# Antibody variants against a bacterial helix-turn-helix protein

The antibody Fv described here covered a mostly helical surface of a bacterial HTH cro/C1-type domain-containing protein. This surface took in several helices and their connecting loops, and it mixed polar and charged side chains with hydrophobic ones.

Target sequence: MKNLRLKAARARCDLSQQALADRVGVTRQTISAIEKGDYNPTINLCLAICHALNVTLNDLFWDEQEN

Starting design: VH: QVQLVQSGAEVKKPGSSVKVSCKASGGTLSGYTIHWVRQAPGQGLEWMGIIAVDYGDTYYNQRFKGRVTITADESTSTAYMELSSLRSEDTAVYYCARDPGGGSRSTPLGVWGQGTLVTVSS VL: DIVMTQTPLSLSVTPGQPASISCRSSQSFSDDDGDTVLHWYLQKPGQSPQLLIYEASNRFSGVPDRFSGSGSGTDFTLKISRVEAEDVGVYYCMQDLTLQPTFGQGTKLEIK

A model of the two together, with the target as the first chain:
Amino acid sequence: MKNLRLKAARARCDLSQQALADRVGVTRQTISAIEKGDYNPTINLCLAICHALNVTLNDLFWDEQEN
Amino acid sequence: QVQLVQSGAEVKKPGSSVKVSCKASGGTLSGYTIHWVRQAPGQGLEWMGIIAVDYGDTYYNQRFKGRVTITADESTSTAYMELSSLRSEDTAVYYCARDPGGGSRSTPLGVWGQGTLVTVSS
Amino acid sequence: DIVMTQTPLSLSVTPGQPASISCRSSQSFSDDDGDTVLHWYLQKPGQSPQLLIYEASNRFSGVPDRFSGSGSGTDFTLKISRVEAEDVGVYYCMQDLTLQPTFGQGTKLEIK
């Protein structure tokens, strides 16, 4: 499942995938894979991403309920 | 200048495991990623996997089908790669490499270890 | 998988002459930010690989300006304007668009 919320939050901060990766200490490929739904990050990585984008875990990683 | 110093050469029997170490000297692994790349005799480079040292997040080349485990111990500035169920085809030089970090669009492997020869023989 | 094909596989060059190595990918690629994620490495005899060019055209720190890279889409080229004895080794291109990077098969450069 693509993480469109992460992509949108990163775009609001005007950050490239590489720029976010550099701030967090991962590769650009890791950020890309999280956005595409190809990799489930550890909780500590999720927290680091949230801190870098000044958002909460719920803003990016909460499972949306279906109608 | 940071250097990546790897453990010494090993000779292993088929079906066993090997664990290669990669220690940062004159620097740290914290805040970086560590890649593992191997090279069979007379052959090209083959990427094996990566670890984000601060978080333990890993990703592996599917070709190894779960035989590779990459870990890091931040307290000793050392990363490890374990390859299990060894076959003769796993005979290779195994390299660790660190990306330089920073604002580059690439994740180039700018710092390499000296390599560790693993020989798998019956 | 993205396949990277290098040509030639072997190259013999008289010192002081130019050399050119081609790398073609099986598909066109850029990362989500539109940047080309194609890199060049040199492995000198008996040594670990070393980074030469990143993102198709940027020289890595300490790399002589006789090395240059160019290309886009599926076709990339590494050029050495004046080959020196220290340039002997195997040259690899690499893509790292996804979490599964791939290398070209390598181009061996020798001095004639």

All structures and outcomes below were predicted by computation, and none was tested in the laboratory. Each design added one mutation to the reference, meaning the best design up to that point. Antibody residues are marked heavy or light and are numbered sequentially along each chain, not by an antibody scheme.

## 1. Heavy T33S

Heavy T33S, in CDR-H1, was far superior to the starting design by the score and became the reference. Threonine had rested against target Val26 and Thr27, whereas serine only grazed them. Serine keeps the hydroxyl but lacks the methyl group, so the gain may have come from relieving crowding against this target loop.

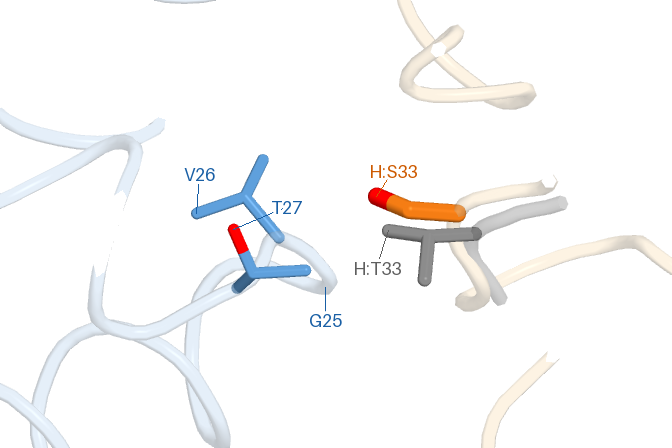
Heavy T33S beside target Gly25, Val26 and Thr27, with the old side chain in gray, the new one in orange and target residues in blue. These views use one predicted model apiece and draw its polar contacts as dashes; the description keeps to bonds found in a majority of the models.

## 2. Light L99P

Light L99P, in CDR-L3, scored as inferior to the reference. Leucine had lain across target Gln29, Thr30, Ala33 and Tyr39. Proline kept only the packing with Ala33, though it added a backbone hydrogen bond to Gln29. Nearby, light Asp96 exchanged its hydrogen bonds to target Gln29 for a salt bridge with target Arg28. The new contacts apparently did not repay the loss of leucine's broad coverage.

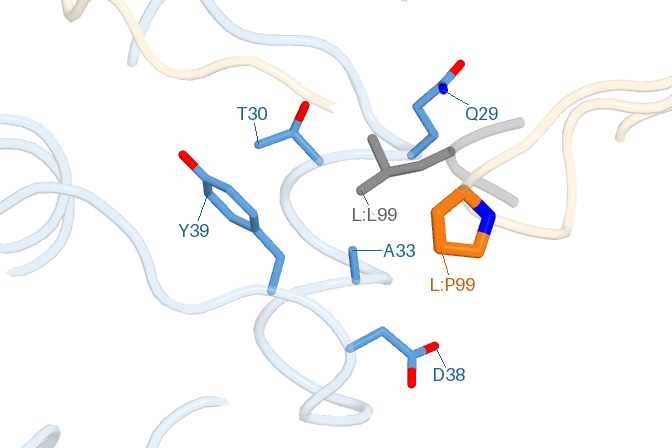
Light L99P with target Gln29, Thr30, Ala33 and Tyr39.

## 3. Heavy R105K

Heavy R105K, in CDR-H3, left the score about level and was not kept. Arginine had leaned on target Gln18 and Asp22, while the shorter lysine just reached Gln18. Light Asp33 gained a salt bridge with target Arg10. Either these changes offset each other or neither mattered much.

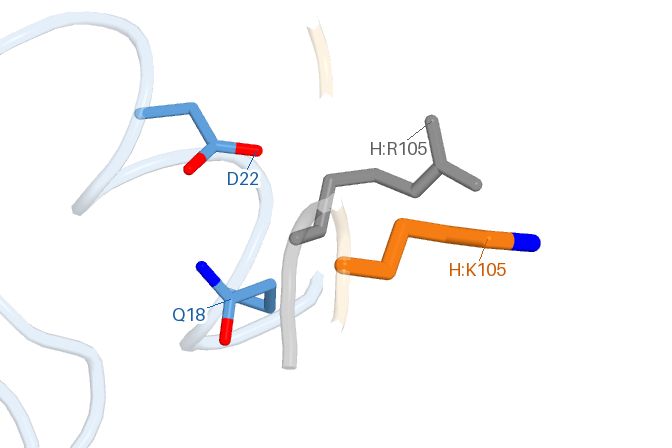
Heavy R105K near target Gln18 and Asp22.

## 4. Heavy D57L

With heavy D57L, in CDR-H2, the design was far inferior by the score. Aspartate had hydrogen-bonded to target Tyr39 and to both the side chain and backbone of target Thr42, while packing against these residues and Leu45. Leucine, similar in size but nonpolar, retained only the packing with Tyr39. Other contacts shifted too, but the lost hydrogen bonds were the likeliest cause.

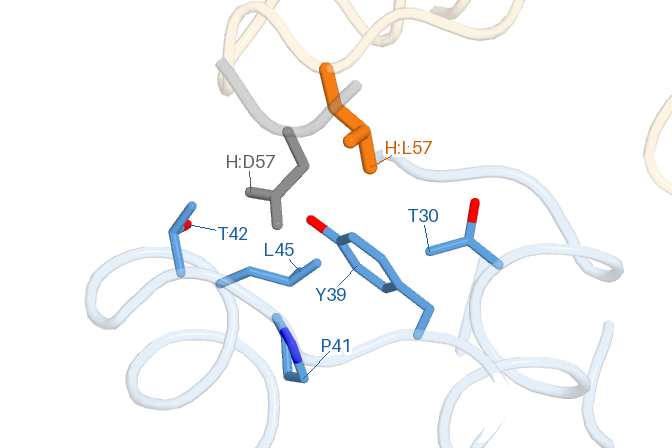
Heavy D57L among target Tyr39, Pro41, Thr42 and Leu45.

## 5. Heavy P108Q

The score placed heavy P108Q, in CDR-H3, as far inferior to the reference. Neither residue touched the target consistently, so the contacts did not explain the result. Proline restricts the backbone and may have helped to hold this loop in shape.

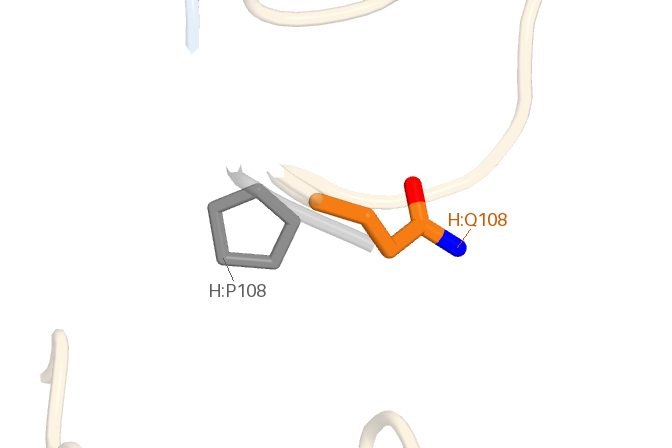
Heavy P108Q, with no target residue near enough to be drawn.

## 6. Heavy Y55W

Heavy Y55W, in CDR-H2, was inferior by the score. Tyrosine had hydrogen-bonded to the backbone of target Val24 and nestled among target Val24, Val26, Asn44, Leu45 and Ala48. Tryptophan preserved the hydrogen bond but lost the packing against both valines. Its larger ring system probably fitted this mostly hydrophobic patch less closely.

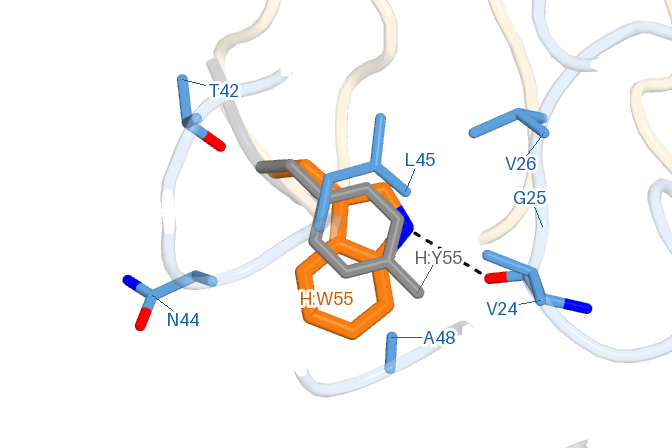
Heavy Y55W with target Val24, Val26, Asn44, Leu45 and Ala48.

## 7. Light T98N

Light T98N, in CDR-L3, scored on a par with the reference, which stayed in place. Threonine had only brushed target Gln29, and asparagine formed a hydrogen bond to target Lys36. A bond to a flexible lysine often gains little over bonds to water, which may explain why this one brought no clear benefit.

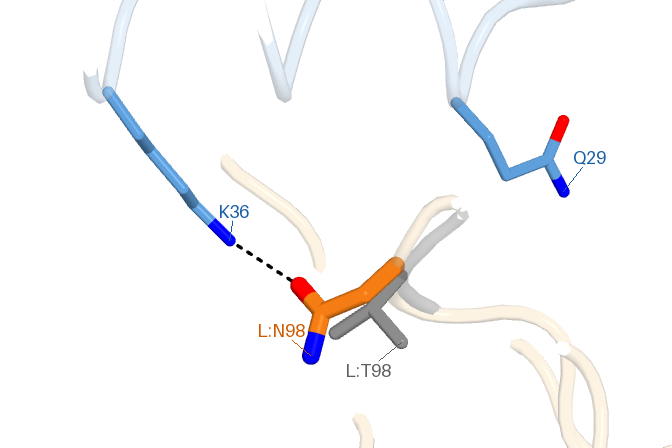
Light T98N near target Gln29 and Lys36.

## 8. Heavy P100G

Heavy P100G, in CDR-H3, proved superior by the score and joined heavy T33S in the reference. Neither proline nor glycine made a lasting contact with the target. Elsewhere, light Asp31 stopped packing against target Arg28, and light Asp32 lost its hold on target Gln17. The contacts therefore offered no explanation, although glycine may have let the loop settle more comfortably.

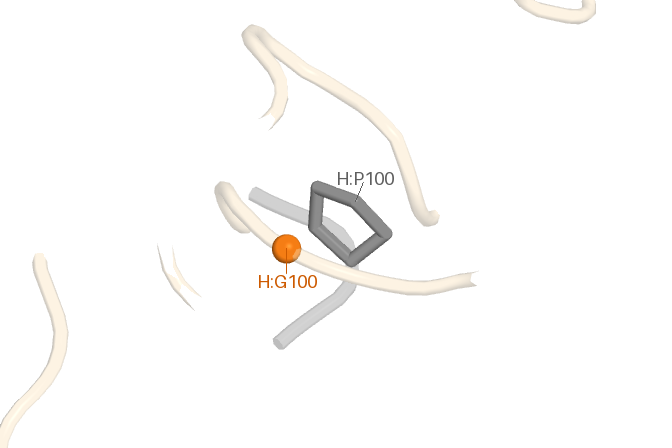
Heavy P100G, with no target residue within drawing range.

## 9. Heavy S33R

Heavy S33R gave a design far inferior by the score. Where serine had skimmed target Val26 and Thr27, arginine pressed against both and against Gly25. Threonine and arginine thus each made more contact than serine and each fared much worse, suggesting that there was comfortable room for only a small side chain.

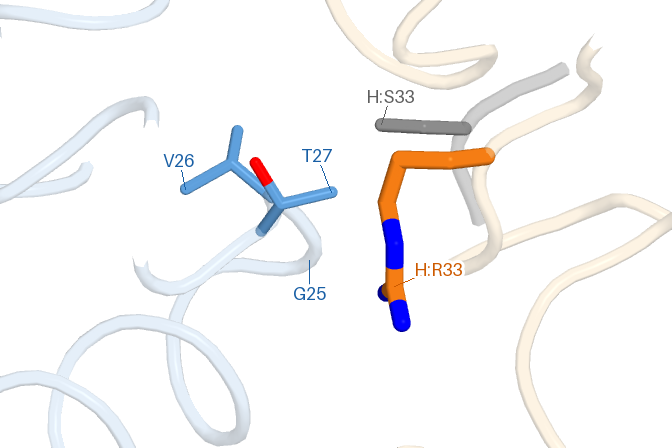
Heavy S33R beside target Gly25, Val26 and Thr27.

## 10. Heavy R105K

Heavy R105K, now made alongside heavy Gly100, was again comparable to the reference by the score and was not retained. Arginine's faint contact with target Asp22 disappeared, and light Asp31 regained its packing against target Arg28. The arginine seemed to contribute little that lysine could not.

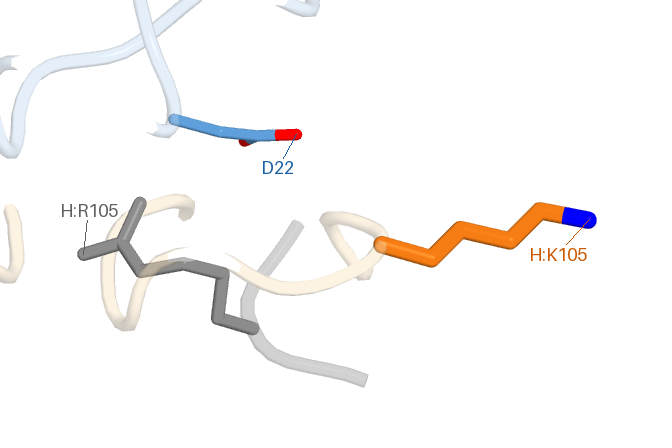
Heavy R105K near target Asp22, with the old binder laid onto the new pose.

## 11. Heavy Y55A

By the score, heavy Y55A was far inferior. Alanine lost tyrosine's hydrogen bond to the target Val24 backbone and all of its packing, leaving a slight touch on target Gly25. The antibody also adopted a different pose. Together with the tryptophan result, this suggested that tyrosine anchored the complex through a ring of well-matched size and shape.

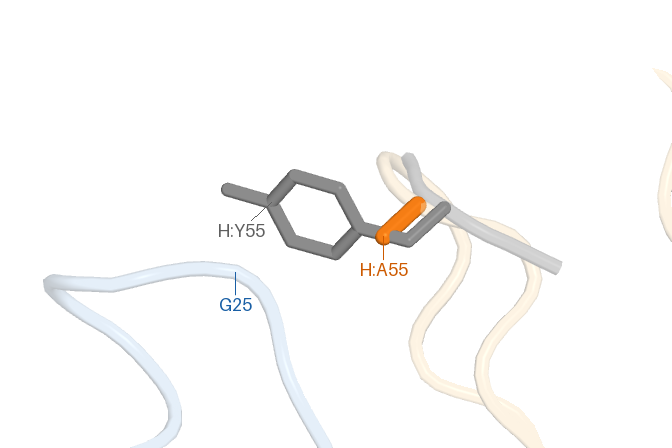
Heavy Y55A near target Gly25, with the old binder superimposed on the new pose.

## 12. Heavy D57N

Heavy D57N came out far inferior to the reference by the score. Asparagine kept aspartate's packing and its hydrogen bonds to the side chains of target Tyr39 and Thr42, but lost the bond to the Thr42 backbone. An amide replaces one acceptor oxygen with a donor group and removes the charge. Since leucine also fared poorly, the site probably depended on the carboxylate itself.

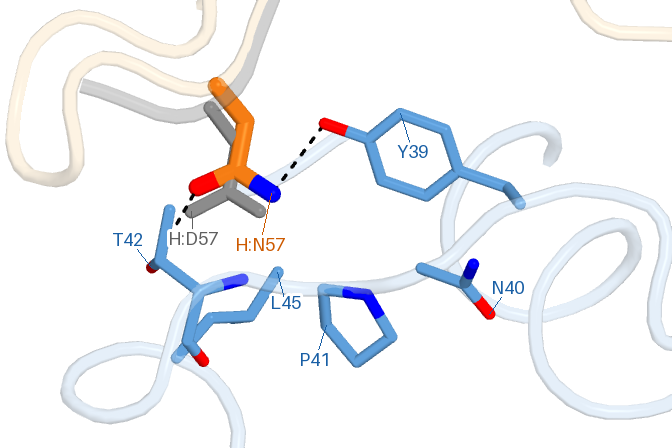
Heavy D57N among target Tyr39, Thr42 and Leu45.

## 13. Heavy A52F

The design carrying heavy A52F, in CDR-H2, was inferior by the score. Alanine had scarcely reached target Val26, whereas phenylalanine lay against target Val26, Thr27 and Thr30. Heavy Tyr59 also gained hydrogen bonds to both threonines. However, light Asp96 lost a hydrogen bond to target Gln29, and light Leu99 came away from target Thr30. The added bulk may have gained heavy-chain contacts at the expense of the light chain's fit.

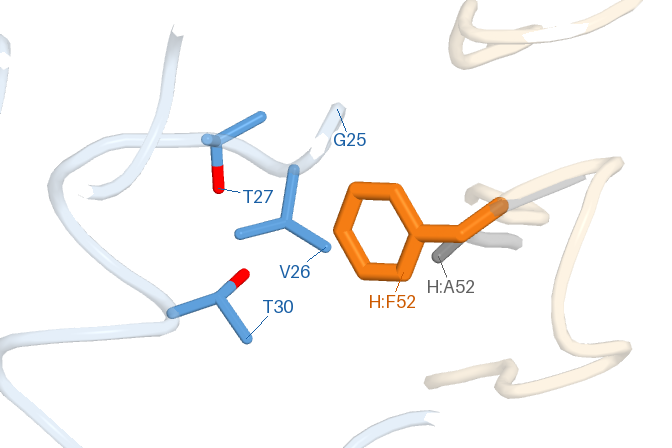
Heavy A52F with target Val26, Thr27 and Thr30.

## 14. Heavy R105N

Heavy R105N made no appreciable difference to the score and was set aside. Asparagine gave up arginine's marginal contact with target Asp22, while light Asp31 and Asp32 picked up packing against target Arg28 and Gln17, respectively. Even the positive charge appeared dispensable at this position.

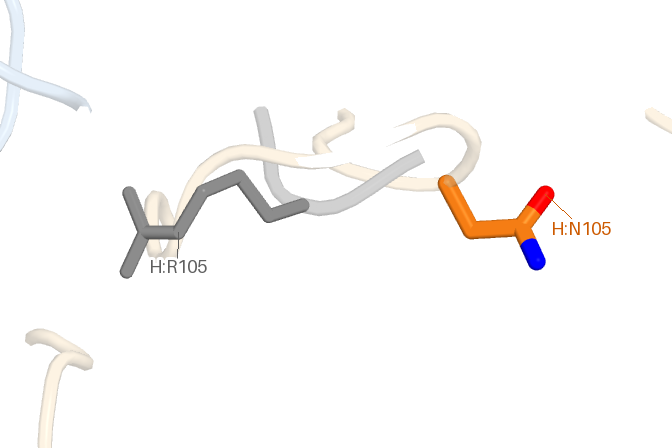
Heavy R105N, with the old binder laid onto the new pose and no target residue close enough to show.

## 15. Light F29L

Light F29L, in CDR-L1, was superior by the score and was carried into the reference. Neither side chain engaged the target steadily, but their neighbors changed. Light Asp31 packed against target Arg28 again, and light Asp32 recovered its hydrogen bond and packing with target Gln17, although light Asp96 lost a hydrogen bond to target Gln29. The smaller leucine may have helped indirectly by changing how CDR-L1 sat.

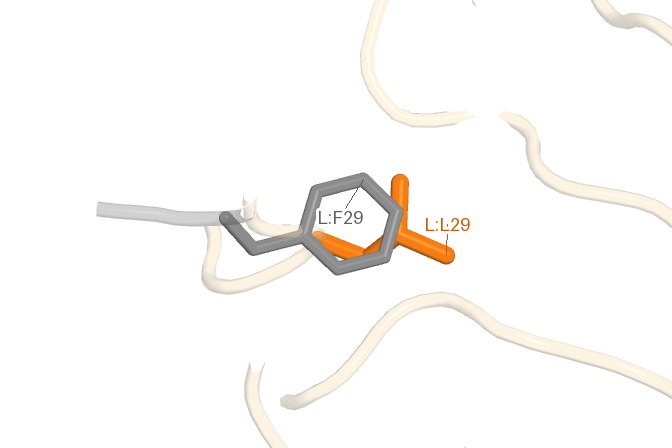
Light F29L, with no target residue close enough to appear.

## 16. Heavy G102I

Heavy G102I, in CDR-H3, roughly matched the reference by the score and was not adopted. Glycine had lightly touched target Asp22, and isoleucine settled against target Val24 and Gly25. Any benefit from this packing may have been offset by placing a branched residue in a flexible loop.

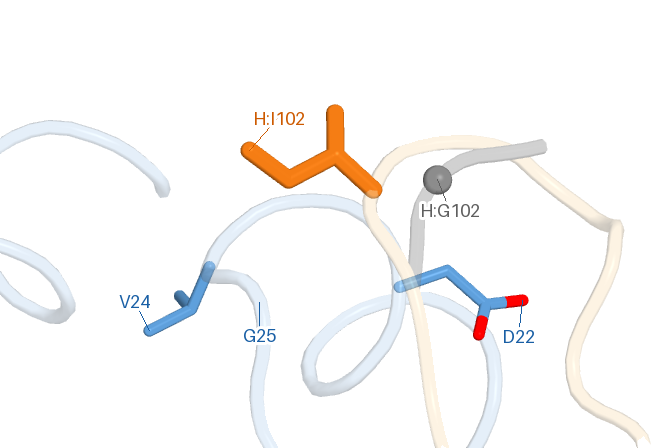
Heavy G102I near target Asp22, Val24 and Gly25.

## The final design and the target's preferences

The best design was design 15, which combined heavy T33S, heavy P100G and light F29L. It was far superior to the starting design by the score, and its interface was predicted with confidence.

Final design: VH: QVQLVQSGAEVKKPGSSVKVSCKASGGTLSGYSIHWVRQAPGQGLEWMGIIAVDYGDTYYNQRFKGRVTITADESTSTAYMELSSLRSEDTAVYYCARDGGGGSRSTPLGVWGQGTLVTVSS VL: DIVMTQTPLSLSVTPGQPASISCRSSQSLSDDDGDTVLHWYLQKPGQSPQLLIYEASNRFSGVPDRFSGSGSGTDFTLKISRVEAEDVGVYYCMQDLTLQPTFGQGTKLEIK

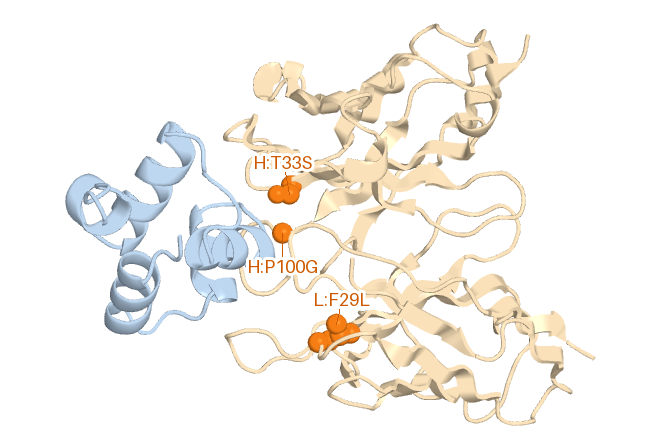
The whole final complex, with the target in pale blue, the binder in pale orange and the side chains that differ from the start as orange spheres.

The predictions favored two anchors in CDR-H2. One was tyrosine at heavy 55, hydrogen-bonded to the target Val24 backbone and packed against target Val24, Asn44, Leu45 and Ala48. The other was aspartate at heavy 57, bonded to target Tyr39 and Thr42. Even their close relatives, tryptophan and asparagine, were inferior.

On the light chain, leucine was preferred to proline at position 99, where it covered target Gln29, Thr30, Ala33 and Tyr39. Light Asp31, Asp32, Asp33, Asp96 and Leu97 met the polar region around target Gln17 and Arg28 in the model, although none was tested by mutation.

Near target Val26 and Thr27, the predictions favored small residues, namely serine at heavy 33 and alanine at heavy 52. Away from direct contact, they favored glycine at heavy 100, proline at heavy 108 and leucine at light 29. Heavy 102, heavy 105 and light 98 tolerated the substitutions tried. The changes to avoid, by these predictions, were altering either anchor, replacing heavy Pro108 and adding bulk against the target's Val26 loop for the sake of extra contacts.